Redesigning a nanobody against the UPF0102 protein A2218_11480

The starting design was a 125-residue nanobody sitting against the UPF0102 protein A2218_11480, from an unclassified Elusimicrobiota bacterium. All structures here were computed, and the effect of each replacement was inferred from them rather than measured.

The target, possibly one domain of the full protein: MSSSDLGRLAEDKAAEYLKTLGYKILDLRWGCPLGELDIVASEGGTMVFVEVRSRSSSSYGFPSETVTKKKQAKVIKAALSYLKAKNLKPEELRFDVIGFTGGAGEPEHIINAFEAGGYTF

The starting nanobody: EVQLQASGGGFVQPGGSLRLSCAASGYTLSDYNIGWFRQAPGKEREFVSAIGSSPSSKTYYADSVKGRFTISRDNSKNTVYLQMNSLRAEDTATYYCAPVVRIGGRWFVAESDYWGQGTQVTVSS

Co-folded model of the target and the binder:
């Protein structure tokens, strides 16, 4: 299975998991010149952007070790671009991470996972 | 494209009052969440206050200004106001308004690298 196939499988599983929790899925794999958004969802009045991670068993540490402030800023900029493109002005945004280990279908959902410093991106 | 103009700054003695205005041309401000930030020389910018888009127009304040500052919206004038009462020396700063969004309980400017032109508030005896 290619890394591209594994990523798509993980994203689809994450979307289904979120639906079981009552989230509304708005978009999958949305892209713009600034970056990509794996899942765009809403929970209540909050727009939720979900970064999906997967790792093969026994390879490397949990994917959160690769999320830098620079990567987080890129995802946030892509999210703001999404809002502009869709003419949406939600009061509240949230950035979550969903991780899968070994493809077992056991999601780890980290709510509000991004560290945002300052007041601009 | 939204262009916001902050105005109403000036010199005032401790305990005095000022009202800042945030106005836009070409856009309806009631559709936006609007926030005020301030920056003193040599310090980082900090959040002051925010008001949500209409109709909710829910208000938010930094702890340092709560009870002294009041943010409000006048849709007929397409303007957001920051009424600053009981001013203190530590309120001295350049004040900026911007469209904002809330992420993880903190307020951010909704447009990358947008700050616009600010208005100076100086509180000094």
């Amino acid at each position: 299975m290619s890394s591209s196939d594994l990523g798509r499988l993980a994203e689809d599983k994450a979307a289904e998991y979120l639906k079981t929790l009552g989230y509304k899925i708005l978009d999958l794999r949305w892209g713009c010149p600034l970056g990509e958004l794996d899942i765009v969802a809403s929970e209540g009045g909050t727009m939720v952007f979900v970064e999906v991670r997967s790792r093969s068993s026994s390879s490397y540490g949990f994917p959160s070790e690769t999320v830098t402030k620079k990567k987080q800023a890129k995802v946030i900029k892509a999210a703001l671009s999404y809002l502009k493109a869709k003419n949406l002005k939600p009061e509240e945004l949230r950035f979550d991470v969903i991780g899968f280990t070994g493809g077992a279908g056991e999601p780890e959902h980290i709510i509000n996972a991004f560290e945002a410093g300052g007041y601009t991106f | 494209e939204v262009q916001l103009q902050a105005s109403g700054g000036g010199f005032v003695q401790p305990g005095g009052s000022l009202r800042l205005s945030c106005a836009a041309s070409g856009y309806t401000l009631s559709d936006y969440n609007i926030g005020w930030f301030r920056q003193a020389p040599g310090k980082e910018r900090e959040f002051v206050s925010a008001i949500g888009s209409s109709p909710s127009s829910k208000t938010y304040y930094a702890d340092s200004v709560k009870g002294r500052f009041t943010i409000s919206r006048d849709n007929s004038k397409n303007t957001v106001y920051l009424q600053m009462n009981s001013l203190r020396a530590e309120d001295t700063a350049t004040y900026y308004c911007a469209p904002v969004v809330r992420i993880g309980g903190r307020w951010f400017v909704a447009e990358s690298d947008y700050w616009g032109q600010g208005t100076q508030v100086t509180v000094s005896s």

Residues are numbered sequentially along each chain, without an antibody scheme. The nanobody's CDR3 did much of the work: R102 paired its backbone with target E91 and L93 and made a salt bridge to target E92, while I103 and F108 lay against hydrophobic residues. CDR1 reached the target's K89 to E91 loop, and framework residues F37, F47 and W115 met Y119 in the target's tail. Every replacement below is in the nanobody and was made on the best design so far.

Round 1 tried Y32A/I103L/S112G, and the predicted grip was no tighter or looser than before. A32 still touched target K89, now joined by the nanobody's Y27. L103 lost target L93 but kept F95 and F121, and G112 gave up only a faint touch on target K77. With little changed, the starting design stayed.

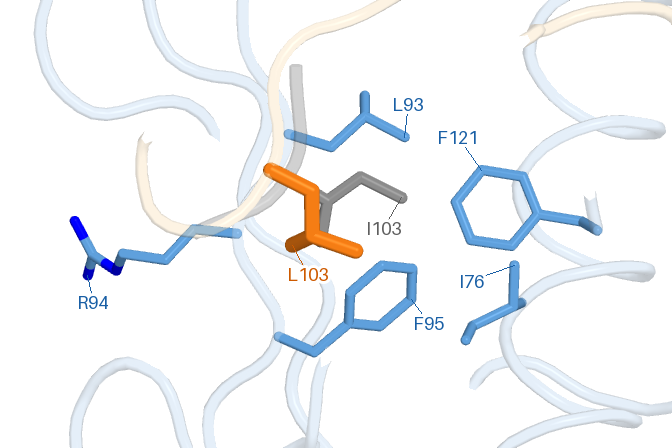
I103L near target L93, F95 and F121, with the old side chain gray, the new one orange and target residues blue. The close-ups each come from a single predicted structure, whose polar contacts are dashed; the text counts only contacts that most of the models share.

In round 2, with D31E/R102Y, predicted binding worsened sharply. The variant could not be placed on the target with confidence, so there were no new contacts to read. D31 had rested on target K89, and R102 had supplied a positive charge for target E92. Tyrosine cannot make that salt bridge, a plausible cost, though D31E may have contributed.

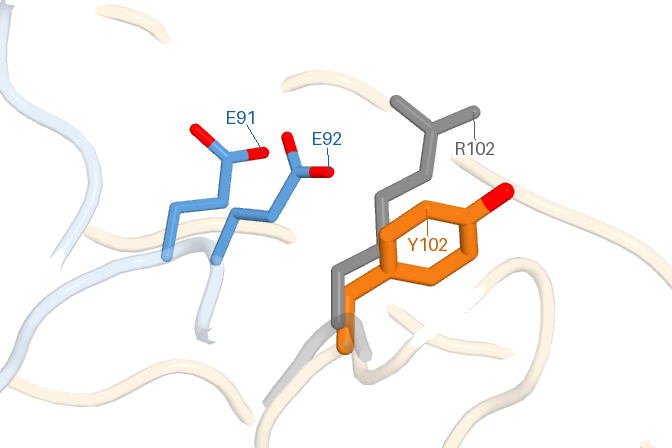
R102Y beside target E91 and E92.

Round 3 applied N33T/S56N/F108L, and the expected hold on the target strengthened. The pose shifted. Where F108 had lain across target A116, G118, Y119 and F121, the smaller L108 met Y119 and the helix residue L80. Framework F37 and R45 picked up target F121, and S53 gained a hydrogen bond to target E91. In exchange, T33 lost the hydrogen bond to the backbone of target P90, N56 drifted out of contact, and V109 lost its backbone pairing with target Y119. Leucine may have allowed a better seating, but no replacement was tested alone. All three were carried forward.

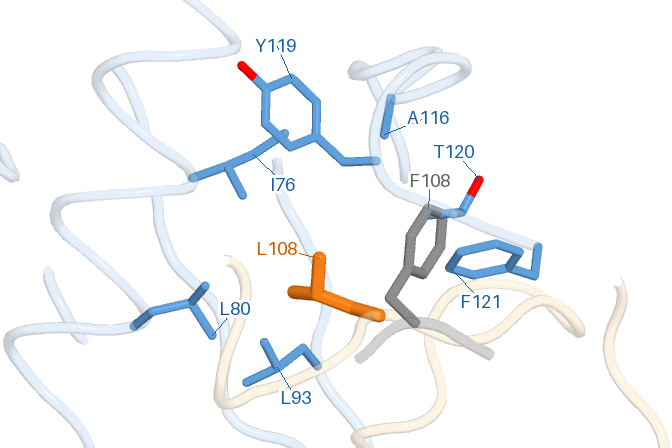
F108L among target L80, A116, Y119 and F121.

Round 4 brought S53R/R102L, and modelled recognition was poorer than in the best design so far. R53 traded serine's side-chain hydrogen bond with target E91 for one to the backbone of target K89. L102 kept the backbone pairing but had no charge to offer target E92. The pose also moved, taking F37 and R45 off target F121.

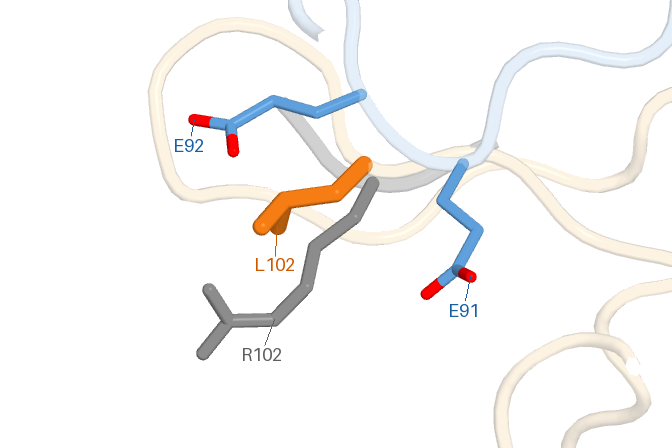
R102L beside target E91 and E92.

The prediction for round 5, S53Q/G105N, pointed to a better binder. Glutamine is longer than serine and can donate hydrogen bonds without adding charge. Q53 reached the backbone of target K89 while lying against target E91 and keeping its backbone bond there. N105 only grazed target E115, but I103 now met that residue and L108 gained target T120. The benefit could have come from either replacement, and both were kept.

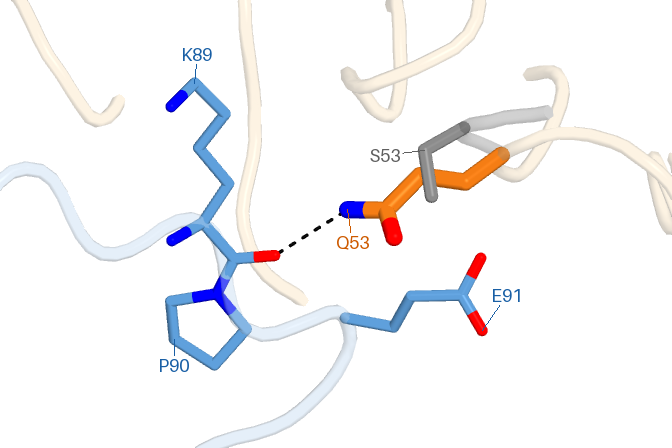
S53Q at target K89, P90 and E91.

Round 6 tried V100N/R106Y, and the predicted grip was far looser. R106 had been holding the target's tail, hydrogen bonding to T120 and its backbone and resting on F121. Y106 lay against target E115 and A116 instead. The pose shifted, and neighboring W107 lost its backbone pairing with target F121. Since V100 had only brushed target P90, the missing arginine seemed the likelier cause.

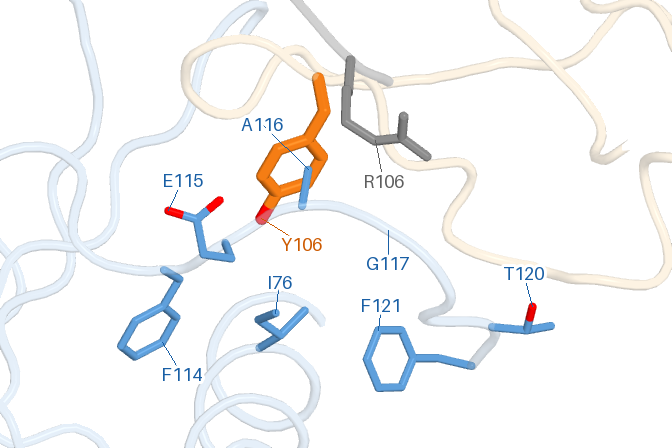
R106Y near target E115, A116, T120 and F121.

In round 7, with R106Q/L108Y, computed binding fell steeply. The shorter, uncharged Q106 merely skimmed target G117 and G118, while Y108 sat on the helix at target I76 and L80, without leucine's contacts to target Y119 and T120. Both positions had let go of the tail. The framework also lost target F121, and R102 lost its salt bridge.

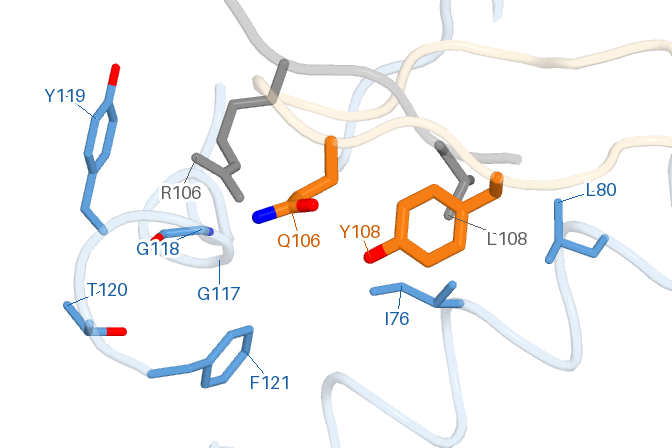
R106Q and L108Y near target I76, L80, Y119, T120 and F121.

Round 8 applied A110L/S112L, and the interaction was expected to strengthen. S112 had made no lasting contact, whereas L112 settled against target L80 and Y119, and L108 gained target I76. A larger hydrophobic side chain plausibly helped cover the oily surface between helix and tail. L110 added a light touch on target L83 to alanine's on L80. Both leucines joined the best design so far.

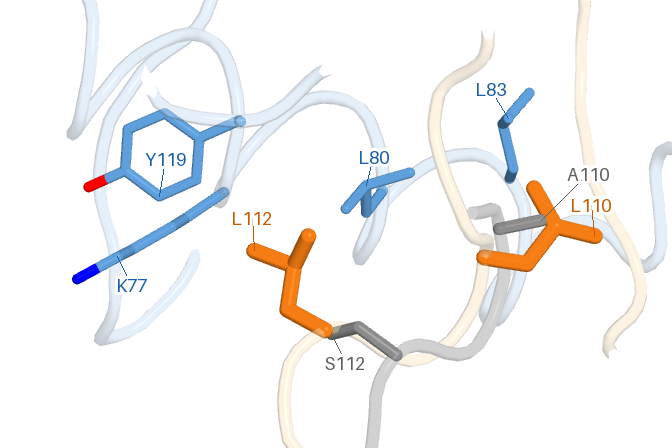
A110L and S112L near target L80, L83 and Y119.

Round 9 brought V101I/R102G, and modelled recognition was poorer. I101 kept valine's contacts with target P90, E92 and L93 but lost E91, and L108 moved from target I76 toward L93. G102 still paired with the target backbone, but had no side chain to engage target E92. Backbone pairing alone appeared insufficient here.

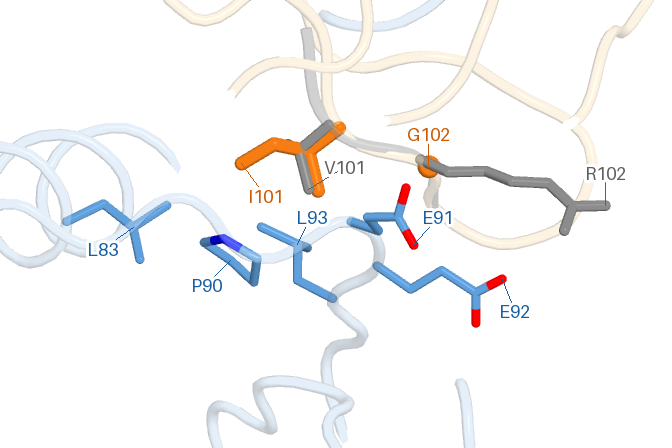
V101I and R102G along target P90, E91, E92 and L93.

The prediction for round 10, D31E/L108N/E111D, suggested a worse binder. L108 had been nestled among target I76, L80, Y119 and T120, but N108 made only glancing contacts. Asparagine is close to leucine in size, yet polar, which probably suited this pocket poorly. E31 loosened on target K89 and R106 lost part of its hold on the tail, while D111 preserved the salt bridge to target K84.

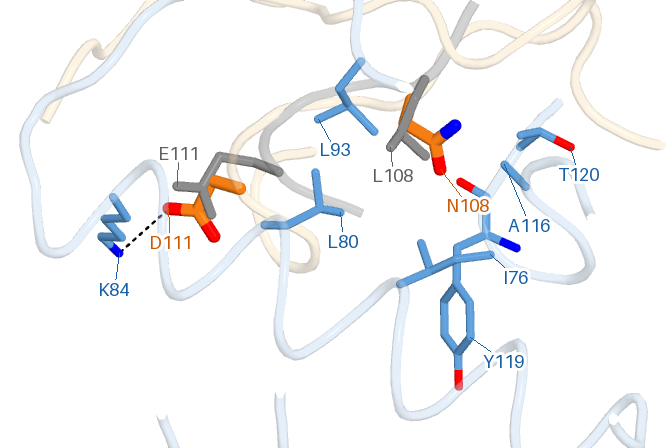
L108N and E111D near target I76, L80, K84 and Y119.

Round 11 tried G52H/G104S, and the predicted grip was about the same. H52 leaned on target E91 and S104 on target E115, where the glycines had offered little. However, Q53 lost its backbone bond to target E91 and V101 lost touch with it. Gains and losses may have cancelled, and the pair was not kept.

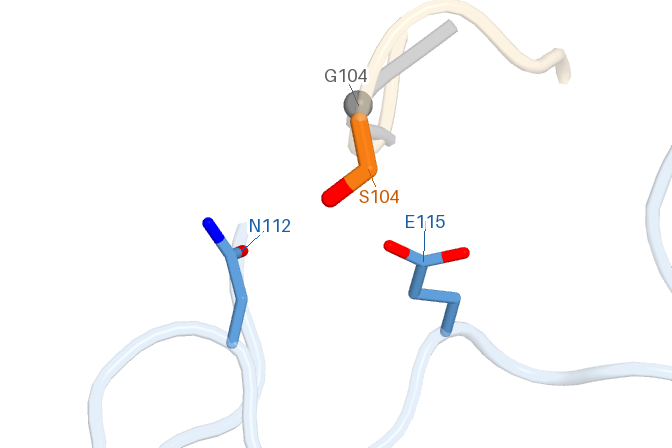
G104S near target N112 and E115.

In round 12, with Q53R/R102Y, predicted binding worsened. R53 made a new salt bridge to target E91, though it lost the backbone bond there. Y102 kept the backbone pairing and lay against target E92 without a salt bridge. Unlike in round 2, this tyrosine variant retained a pose, but a positive charge at 53 did not appear to make up for removing one at 102.

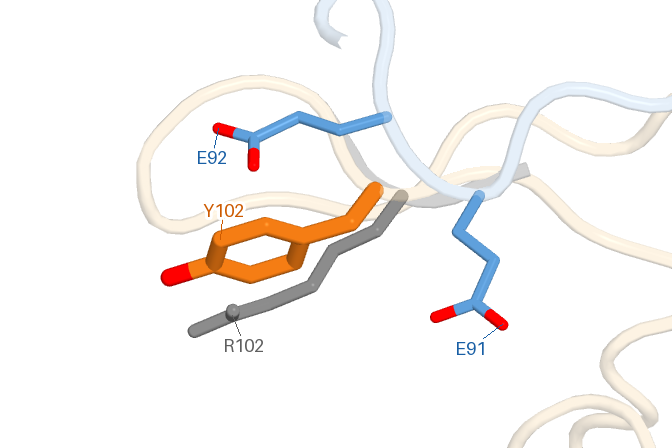
R102Y next to target E91 and E92.

Round 13 applied T33R/L108Y, and the expected interaction weakened greatly. No reliable pose emerged, so contacts could not explain the result. T33 had barely reached target E91, while L108 had linked the target's helix and tail. Tyrosine at 108 had also featured in round 7's steep drop, although the bulky R33 could share responsibility.

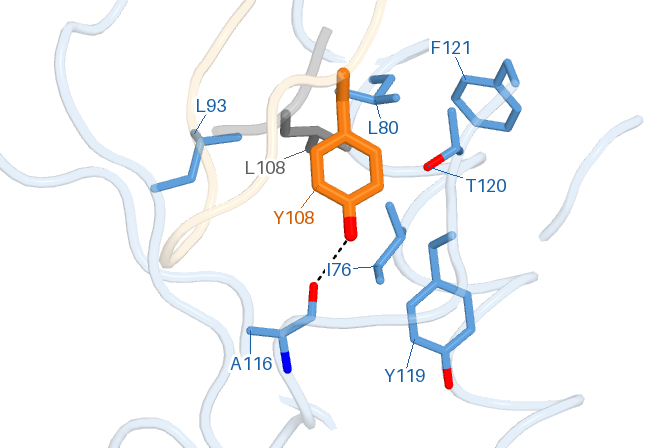
L108Y among target I76, L80, Y119 and T120.

Round 14 brought I103L/E111D, and modelled recognition roughly equalled that of the best design so far. L103 stayed on target L93 and exchanged target E115 for F95, a tolerated hydrophobic swap, as in round 1. The shorter D111 lost the salt bridge to target K84 this time, suggesting that this bridge mattered little. Neither replacement was kept.

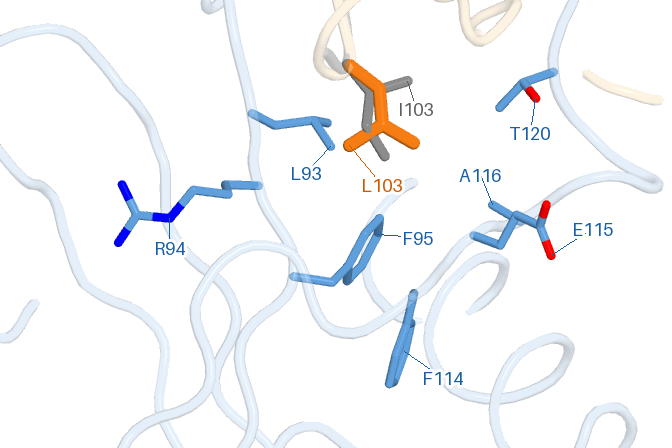
I103L near target L93, F95 and E115.

The prediction for round 15, G52K/R106W/L112E, indicated a much worse binder. W106 left target T120 and F121 for E115 and A116, as tyrosine had. The charged E112 kept target Y119 but lost L80. K52 formed a salt bridge with target E92 while R102 lost its own, so the lysine may simply have competed for the same partner.

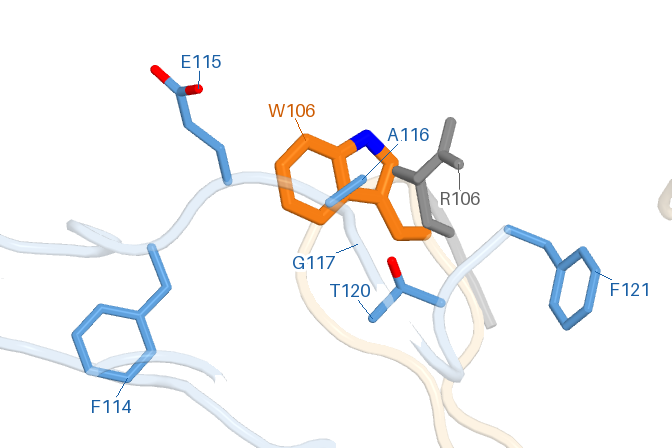
R106W near target E115, A116, T120 and F121.

Round 16 tried Q53S/N56S/W107F, and the predicted grip was essentially unchanged. S53 lost the bond to target K89, but both serines hydrogen bonded to target E91, apparently an equally good way to meet this loop. F107 kept tryptophan's pairing with target F121, which runs through the backbone. The best design so far stood.

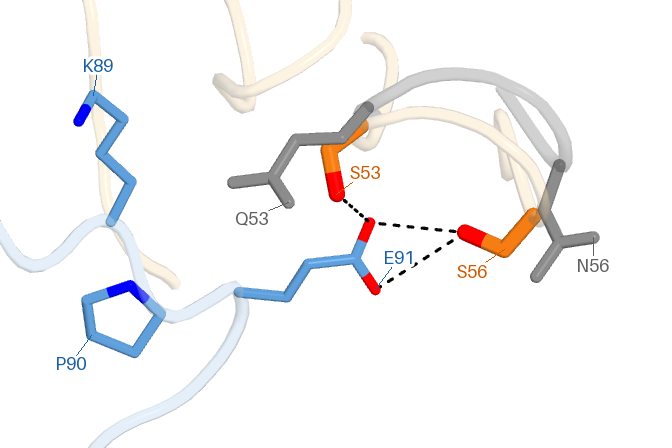
Q53S and N56S at target K89, P90 and E91.

In round 17, with R102E/R106S, computed binding dropped sharply. The model found no convincing pose. Glutamate at 102 would face the like charge of target E92, and serine at 106 is probably too short to reproduce arginine's bonds to target T120.

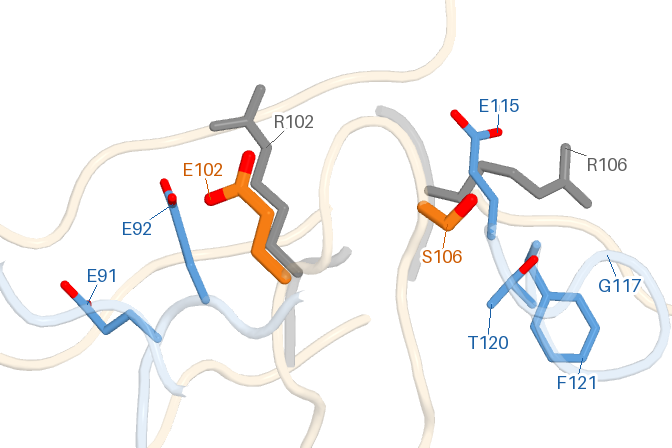
R102E and R106S, with the variant laid onto the earlier design's pose, near target E91, E92, T120 and F121.

Round 18 applied L108F/L112S, and the expected hold weakened greatly. Both replacements restored starting residues. F108 touched target I76 and L80 but lost Y119 and T120, just as tyrosine had in round 7, and S112 fell out of contact. Framework F37 and R45 also released target F121. This supported the value of the two leucines without separating their contributions.

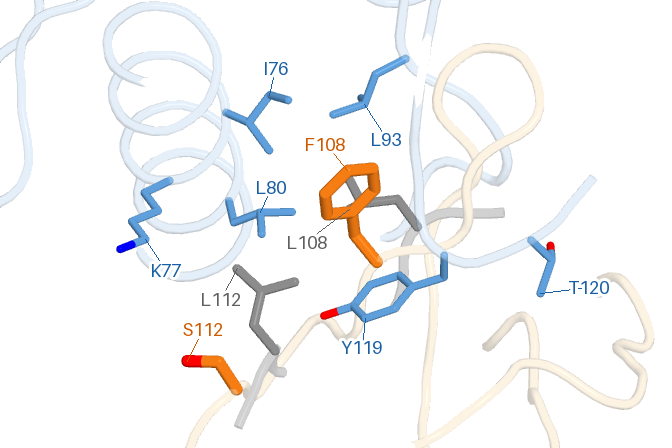
L108F and L112S near target I76, L80, Y119 and T120.

The best design overall came from round 8 and carried N33T/S53Q/S56N/G105N/F108L/A110L/S112L. It was predicted to bind far better than the start, with a confidently modelled interface.

Its sequence: EVQLQASGGGFVQPGGSLRLSCAASGYTLSDYTIGWFRQAPGKEREFVSAIGQSPNSKTYYADSVKGRFTISRDNSKNTVYLQMNSLRAEDTATYYCAPVVRIGNRWLVLELDYWGQGTQVTVSS

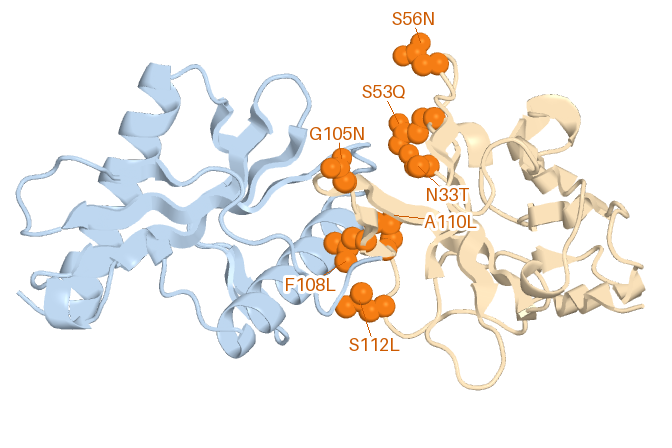
The final complex, with the target pale blue, the nanobody pale orange and side chains that differ from the start as orange spheres.

Against this target, the predictions favored a CDR3 anchored by two arginines. R102 supplied a positive charge for target E92 while its backbone paired with target E91 and L93, and R106 bonded to target T120. Every variant replacing either fared worse, with especially large drops for 106, though each carried other replacements too. They also favored leucines at 108 and 112 to cover the hydrophobic surface formed by target I76, L80 and Y119, with framework F37 and R45 resting on target F121.

There was more freedom elsewhere: isoleucine or leucine at 103, tryptophan or phenylalanine at 107, either acid at 111, and glutamine or serine at 53 to meet target E91. The predictions argued against aromatic or polar residues at 108, against giving up the hydrophobic contact at 112, and against counting on a new positive charge in CDR2 to stand in for the arginine at 102.